# Substitutions in a minibinder against a peptidase M15A domain

The target was Peptidase M15A C-terminal domain-containing protein.

Target sequence: MKTKDSSVETKFHPLLTSLLFSFDAMYRKWGGEITITSGSEHTTRHGKTSLHYATPACAVDTRIWDVIVSKGSLAGTIIHAQEQYEALLVMRDLFCKREGIPSSWIDVILEKDHIHTEYQPKREGS

Starting binder sequence: SLKRRKKAVIIVLPFFYDQMEDYEEEEAAAGGDYDLLARIAERKEFLADLIKLAEAELKSLEKKEAASGGDDDEEEQ

The two are predicted to dock like this:
Amino acid sequence: MKTKDSSVETKFHPLLTSLLFSFDAMYRKWGGEITITSGSEHTTRHGKTSLHYATPACAVDTRIWDVIVSKGSLAGTIIHAQEQYEALLVMRDLFCKREGIPSSWIDVILEKDHIHTEYQPKREGS
Amino acid sequence: SLKRRKKAVIIVLPFFYDQMEDYEEEEAAAGGDYDLLARIAERKEFLADLIKLAEAELKSLEKKEAASGGDDDEEEQ
Repeated sequence: MKTKDSSVETKFHPLLTSLLFSFDAMYRKWGGEITITSGSEHTTRHGKTSLHYATPACAVDTRIWDVIVSKGSLAGTIIHAQEQYEALLVMRDLFCKREGIPSSWIDVILEKDHIHTEYQPKREGS
Repeated sequence: SLKRRKKAVIIVLPFFYDQMEDYEEEEAAAGGDYDLLARIAERKEFLADLIKLAEAELKSLEKKEAASGGDDDEEEQ
């Protein structure tokens, strides 16, 4: 797992960090890695109520460039942005089942230039 | 859609199988290190649970496709 450059800050909620490690593990088996394009850094690029601006940050943007699989049983295939997104939705669901939390607490959203992932619990004390 | 979800599960499952092979290689390389072997065994057990969940979902998606008549998987030319 890496950042696109030194401007990206990675001060995330622990559960979001664990999710990102699960995502990165899958990319690394493909022969790539997660690249964080936006994290906790304070900018004006996001809306005022953005979860990127929570403390610790509860949102992260990751790169969607084609992944050319170099390792494993899928070697030689190309995984495009839509397929990456759909795979991350599966990983999100399995992660939520493992952690005992509702899938509705984690949104994975395919945007124009990245995948946006955010953690927002919907109820207290459960 | 059902087609996209099924395809995504099919893409994720090989990652789990490949990771299980890596744990088996780590076991073989661990020698008699009981602490390392115990940690690998815990990771394998957890991964086996994820595999069961993913395989169960794949079966469920196949049932849903069959119930909907199967037309959805003919759209690719």

Every structure and outcome here was computed, so the verdicts reflect predictions rather than measured affinities.

## 1. R5W and I11L

Together, R5W and I11L were expected to leave affinity about where it started. In the binder's first helix, R5 had rested against target V90 and formed a salt bridge with D93; tryptophan touched both but could not pair charges. I11 had only grazed target W30, L74 and E83, whereas leucine met I79 and made a backbone hydrogen bond with W30. Other contacts shifted, and binder F46 and L53 lost touch with target R98 and K97. Gains and losses may have cancelled, and the starting design remained the incumbent.

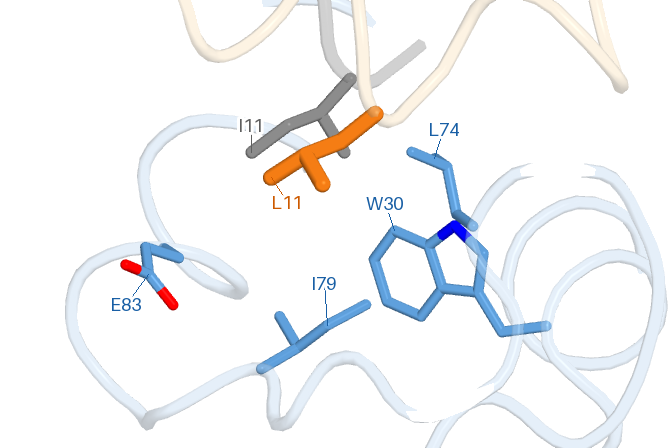
I11L is shown near target W30, L74, I79 and E83, with the old side chain gray, the new one orange and target residues blue. Throughout, dashed lines are the polar contacts of just the one model drawn; a bond that most other predictions lack is treated as absent in the text.

## 2. F15Y

The F15Y substitution was expected to reduce affinity. Binder F15, in the first helix, had lain against target A25, M26, K29 and M91, a largely nonpolar patch suited to an aromatic ring. Tyrosine adds only a hydroxyl, but the variant could not be placed reliably on the target, so no contacts explained the decline. It was set aside.

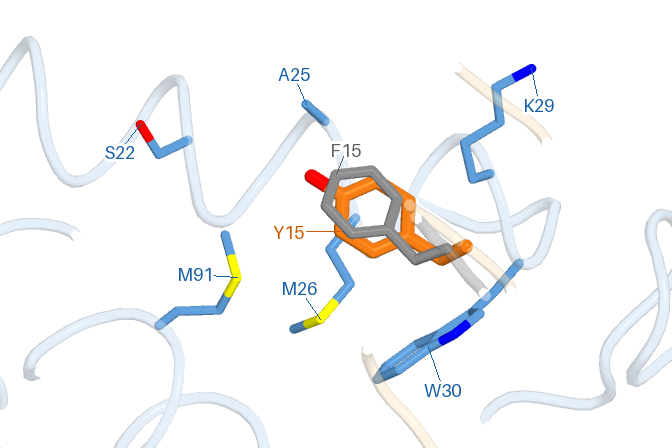
F15Y is shown with target S22, A25, M26, K29, W30 and M91.

## 3. V9M and D22Y

Lower affinity was expected from V9M combined with D22Y. In the incumbent's first helix, V9 touched target V90 and D22 formed a salt bridge with target K29. The variant had no dependable binding geometry. Losing the charge pair or fitting a longer side chain against V90 could each have been costly, and neither substitution was kept.

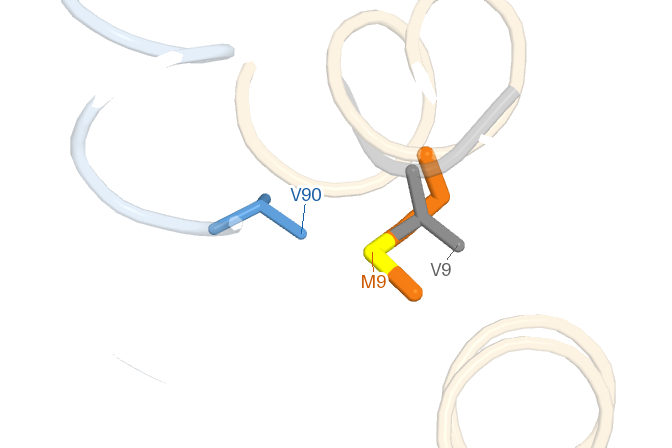
V9M is shown beside target V90.

## 4. Q19D

Q19D was expected to reduce affinity sharply. Binder Q19, also in the first helix, had lain along target K29, and with aspartate the position of the binder became uncertain. An acid beside a lysine looks attractive, but aspartate is shorter than glutamine and would add charge close to binder D18 and D22, which may have outweighed any attraction. The incumbent stood.

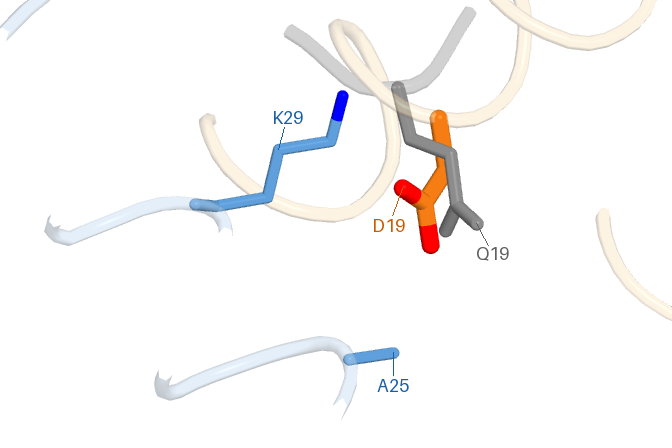
Q19D is shown with target A25 and K29.

## 5. L53D

With L53D, affinity was expected to rise substantially. In the binder's second helix, L53 had offered only a nonpolar surface to target K97. Aspartate preserved that contact and added a salt bridge, the likeliest source of the gain. In the first helix, I11 also settled against target E83, and D18 formed a hydrogen bond with target S73. This variant became the incumbent.

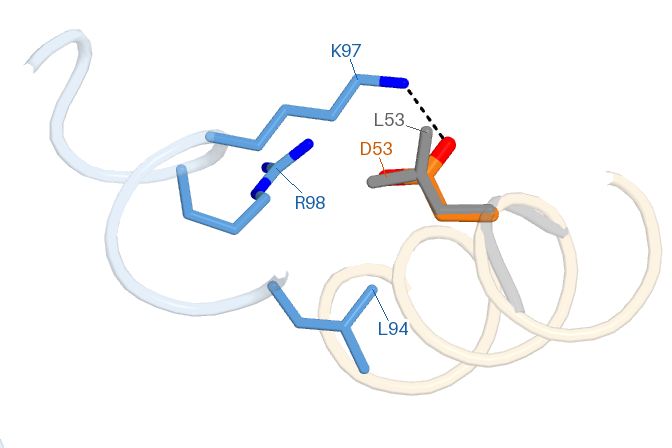
L53D is shown with target L94, K97 and R98.

## 6. F15Y and A54G

Pairing F15Y with A54G was expected to reduce affinity greatly. Binder F15 had occupied the target patch around M26 and M91, while A54, in the second helix, had no persistent target contact. No trustworthy complex emerged. Glycine can loosen a helix, but the loss could not be assigned to either substitution, and both were dropped.

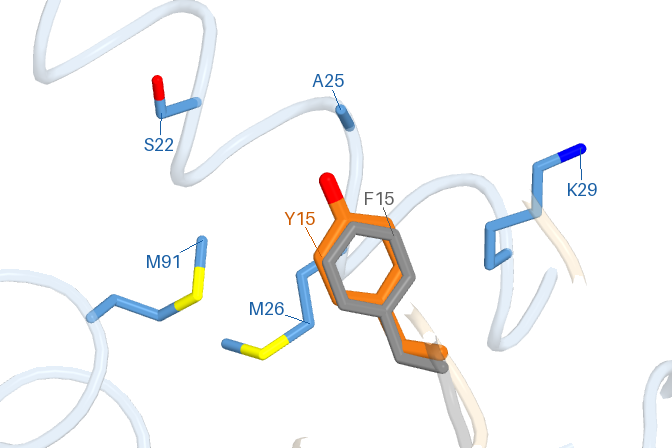
F15Y is shown among target S22, A25, M26, K29 and M91.

## 7. F15Y and K59A

F15Y with K59A was expected to make little difference to affinity. This time the tyrosine sat as phenylalanine had, against target A25, M26, K29 and M91, and binder Q19 gained a hydrogen bond to K29. Position 59, in the binder's second helix, had no lasting target contact as lysine or alanine. The patch could evidently accommodate tyrosine in the model, but the incumbent was unchanged.

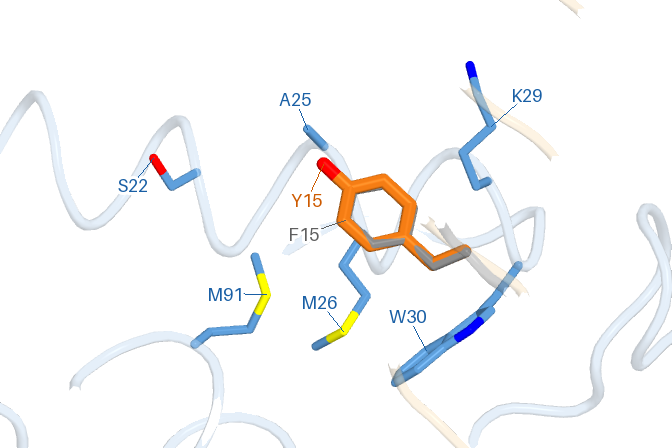
Target S22, A25, M26, K29, W30 and M91 are drawn around F15Y.

## 8. Q19R

A reduction in affinity was expected for Q19R. Where the binder's glutamine had rested against target K29, arginine scarcely reached it, plausibly because the two positive charges repelled. With aspartate also disfavored, the position seemed to prefer a neutral side chain of glutamine's reach. Q19 was retained.

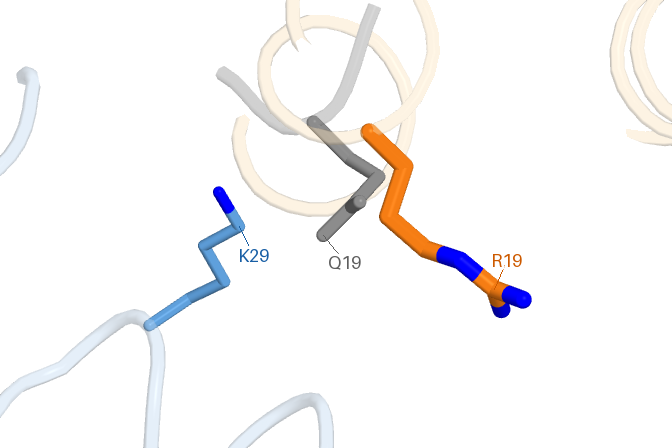
Q19R is shown beside target K29.

## 9. F15D and Q19R

The combination of F15D and Q19R was expected to weaken affinity severely. The model gave no reliable arrangement for the complex. Aspartate at binder position 15 replaced a ring with a small charged group facing target M26 and M91, probably a poor exchange. However, Q19R beside target K29 had already been unfavorable alone, so the cost of F15D was not isolated. The variant was discarded.

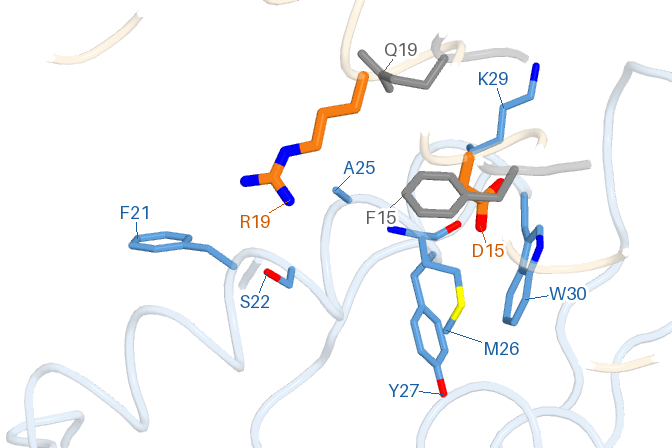
F15D and Q19R are shown with target F21, S22, A25, M26, Y27, K29 and W30.

## 10. F15Y and A28K

F15Y together with A28K was expected to enhance affinity. Binder Y15 kept the ring's contacts with target A25, M26, K29 and M91, and Q19 again hydrogen-bonded to K29. Position 28, in the first helix, made no sustained target contact before or after. The same hydrogen bond had appeared in variant 7 without benefit, so the contacts did not explain the gain, and neither substitution could be credited alone. Both passed into the new incumbent.

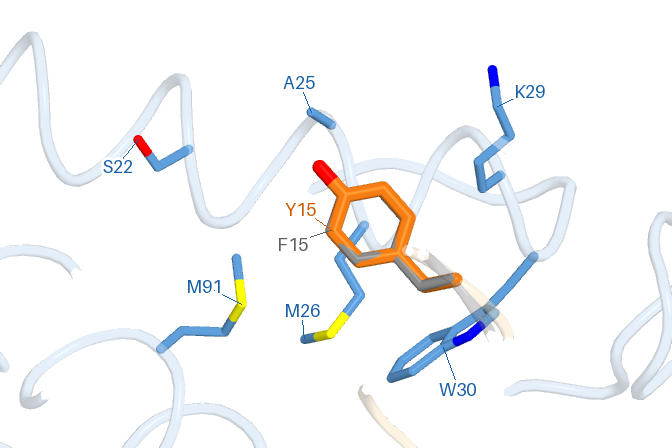
F15Y is shown against target S22, A25, M26, K29, W30 and M91.

## 11. D71R

No appreciable change in affinity was expected from D71R. This binder loop position had no stable contact with the target as either residue, which probably explains why reversing its charge mattered so little. The incumbent kept its aspartate.

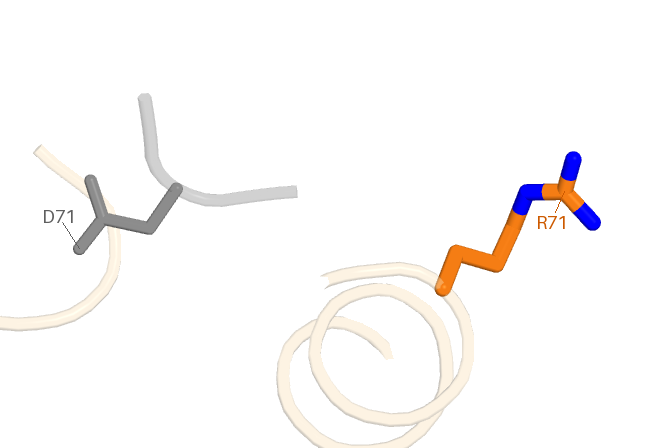
D71R is shown with the old binder laid onto the new pose and no target residue near enough to draw.

## 12. A8G and Q19M

A8G and Q19M were jointly expected to cause a large drop in affinity. In the incumbent, A8 sat against target E86, while Q19 lay along target K29 and hydrogen-bonded to it. The variant's placement was too uncertain to assign contacts. Glycine would remove a methyl contact and could destabilize the first helix, while methionine lacks glutamine's hydrogen-bonding amide. Either might have been responsible, and neither was adopted.

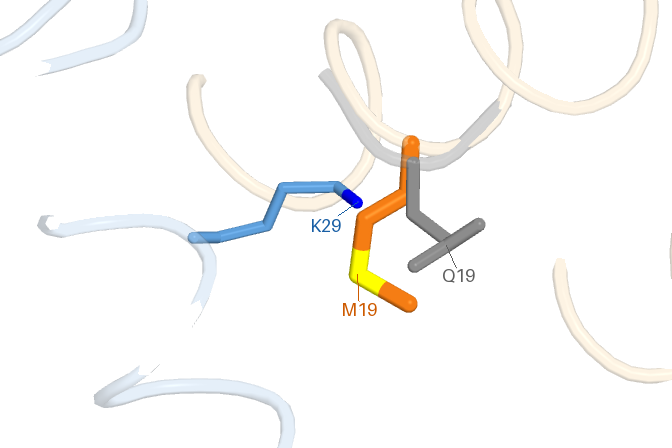
Q19M is shown near target K29, with the variant laid onto the earlier design's pose.

## 13. P14L

The P14L variant was expected to have enhanced affinity. Both proline and leucine touched L74, in a target loop. Nearby, binder I11 moved its contact from target E83 to L74, and binder K7 came to lie against E83. Proline lacks the backbone NH needed for regular helical hydrogen bonding, so its removal may have let the first helix seat better. The variant took over as incumbent.

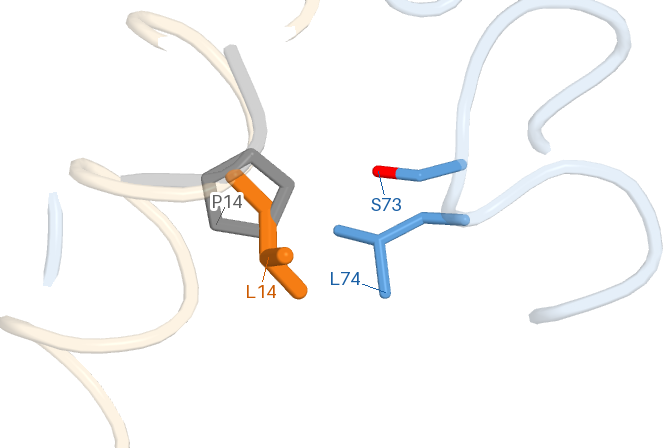
P14L is shown with target S73 and L74.

## 14. L14K

L14K was expected to leave affinity essentially unchanged. The binder's lysine still touched target L74, presumably through its aliphatic stem. This suggested that the preceding gain owed more to losing proline than to leucine in particular. L14 stayed in the incumbent.

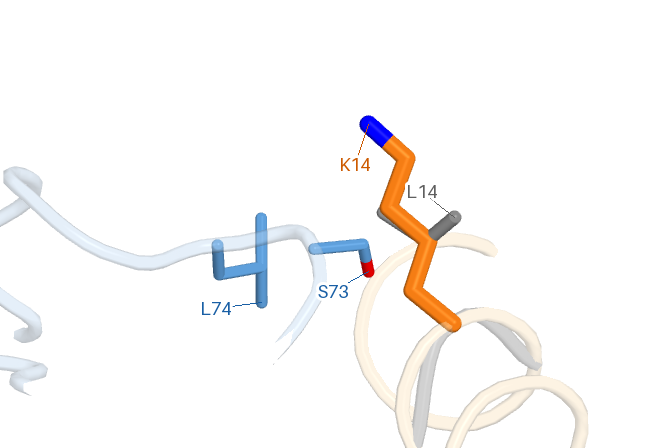
L14K is shown beside target S73 and L74.

## 15. A54G

On its own, A54G was expected to have little effect on affinity. Binder A54 only brushed target L94 in the incumbent, and glycine gave up that marginal contact. Since this variant carried both Y15 and G54, the steep loss in variant 6 apparently did not reflect a general incompatibility between them. The substitution was not carried forward.

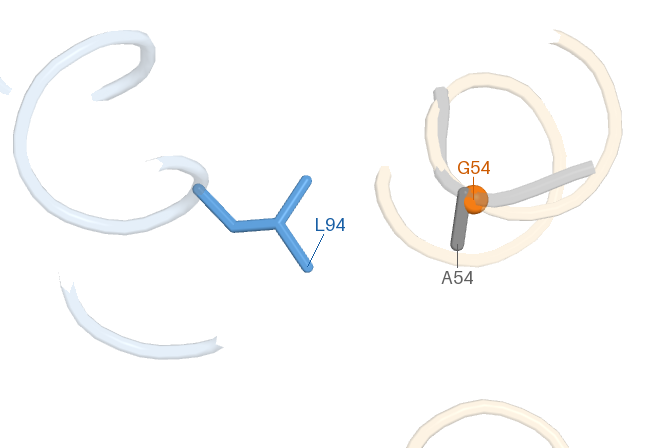
A54G is shown near target L94.

## 16. L14V and F16Y

Expected affinity held roughly steady with L14V and F16Y. Binder V14 still reached target L74, although binder I11 lost its contact there. Tyrosine at position 16 lay against target M91 and L94, as phenylalanine had. The main nonpolar contacts thus survived both substitutions, and the incumbent remained.

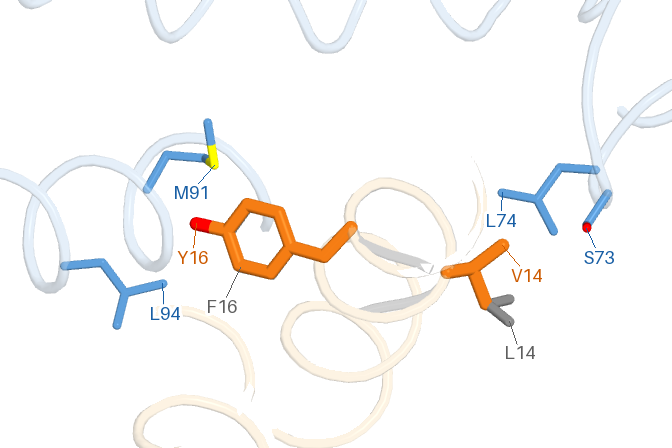
F16Y and L14V are shown with target S73, L74, M91 and L94.

## 17. F16M

F16M was expected neither to enhance nor to reduce affinity noticeably. The binder's methionine kept the contact with target L94 but lost the one with M91. A flexible hydrophobic side chain seemed sufficient here, though with no advantage, and F16 was kept.

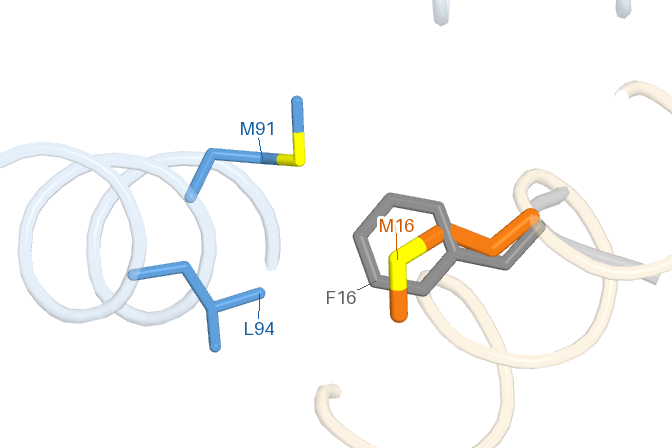
F16M is shown with target M91 and L94.

## 18. F46K

For F46K, affinity was expected to stay about the same. F46, in the binder's second helix, had leaned against target R98, whereas lysine made no consistent target contact. The ring's contact therefore appeared dispensable, but the incumbent was not displaced.

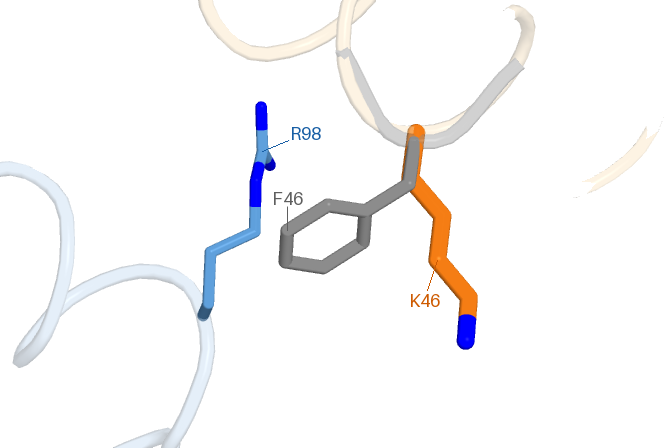
F46K is shown near target R98.

## The final design and what the predictions favor

The best design was variant 13, carrying P14L, F15Y, A28K and L53D. Its modelled interface was confident, and it was expected to have much higher affinity than the starting binder.

Final binder sequence: SLKRRKKAVIIVLLYFYDQMEDYEEEEKAAGGDYDLLARIAERKEFLADLIKDAEAELKSLEKKEAASGGDDDEEEQ

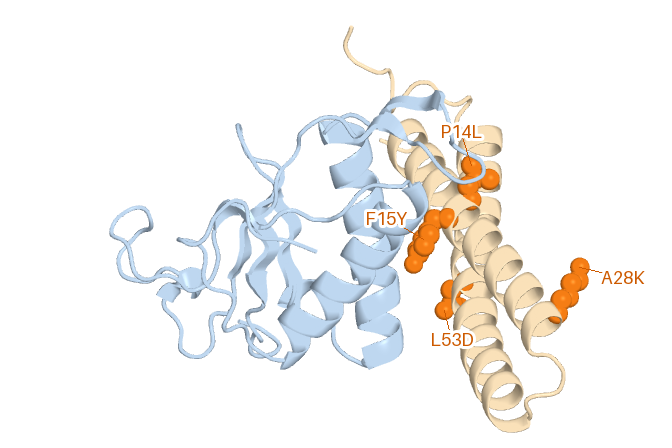
The final complex is shown with the target pale blue, the binder pale orange and the side chains that differ from the start as orange spheres.

The predictions favored a first helix presenting nonpolar side chains to the target's helical face. Binder V9 and V12 covered target V90, with V12 also reaching A87 and M91, and a ring at position 15 lay against target A25, M26, K29 and M91. Tyrosine there gave mixed results depending on the accompanying sequence. Binder position 16, against target M91 and L94, accepted phenylalanine, tyrosine or methionine. Position 14, beside target L74, did better with leucine than proline and also tolerated lysine or valine.

Around this core, the models favored complementary charges. The clearest case was aspartate at binder position 53, opposite target K97. Binder D49 paired with target R98, D22 with K29, R5 with D93 and K7 with E83, while binder D18 hydrogen-bonded to target S73, although none of these was tested alone. Beside target K29, the preference at binder position 19 was neutral, polar glutamine, and every variant that replaced it fared worse.

The predictions argued against proline at binder position 14 and either charge at 19. Less firmly, since each came with another substitution, they discouraged aspartate at 15, glycine at 8, methionine at 9 and tyrosine at 22.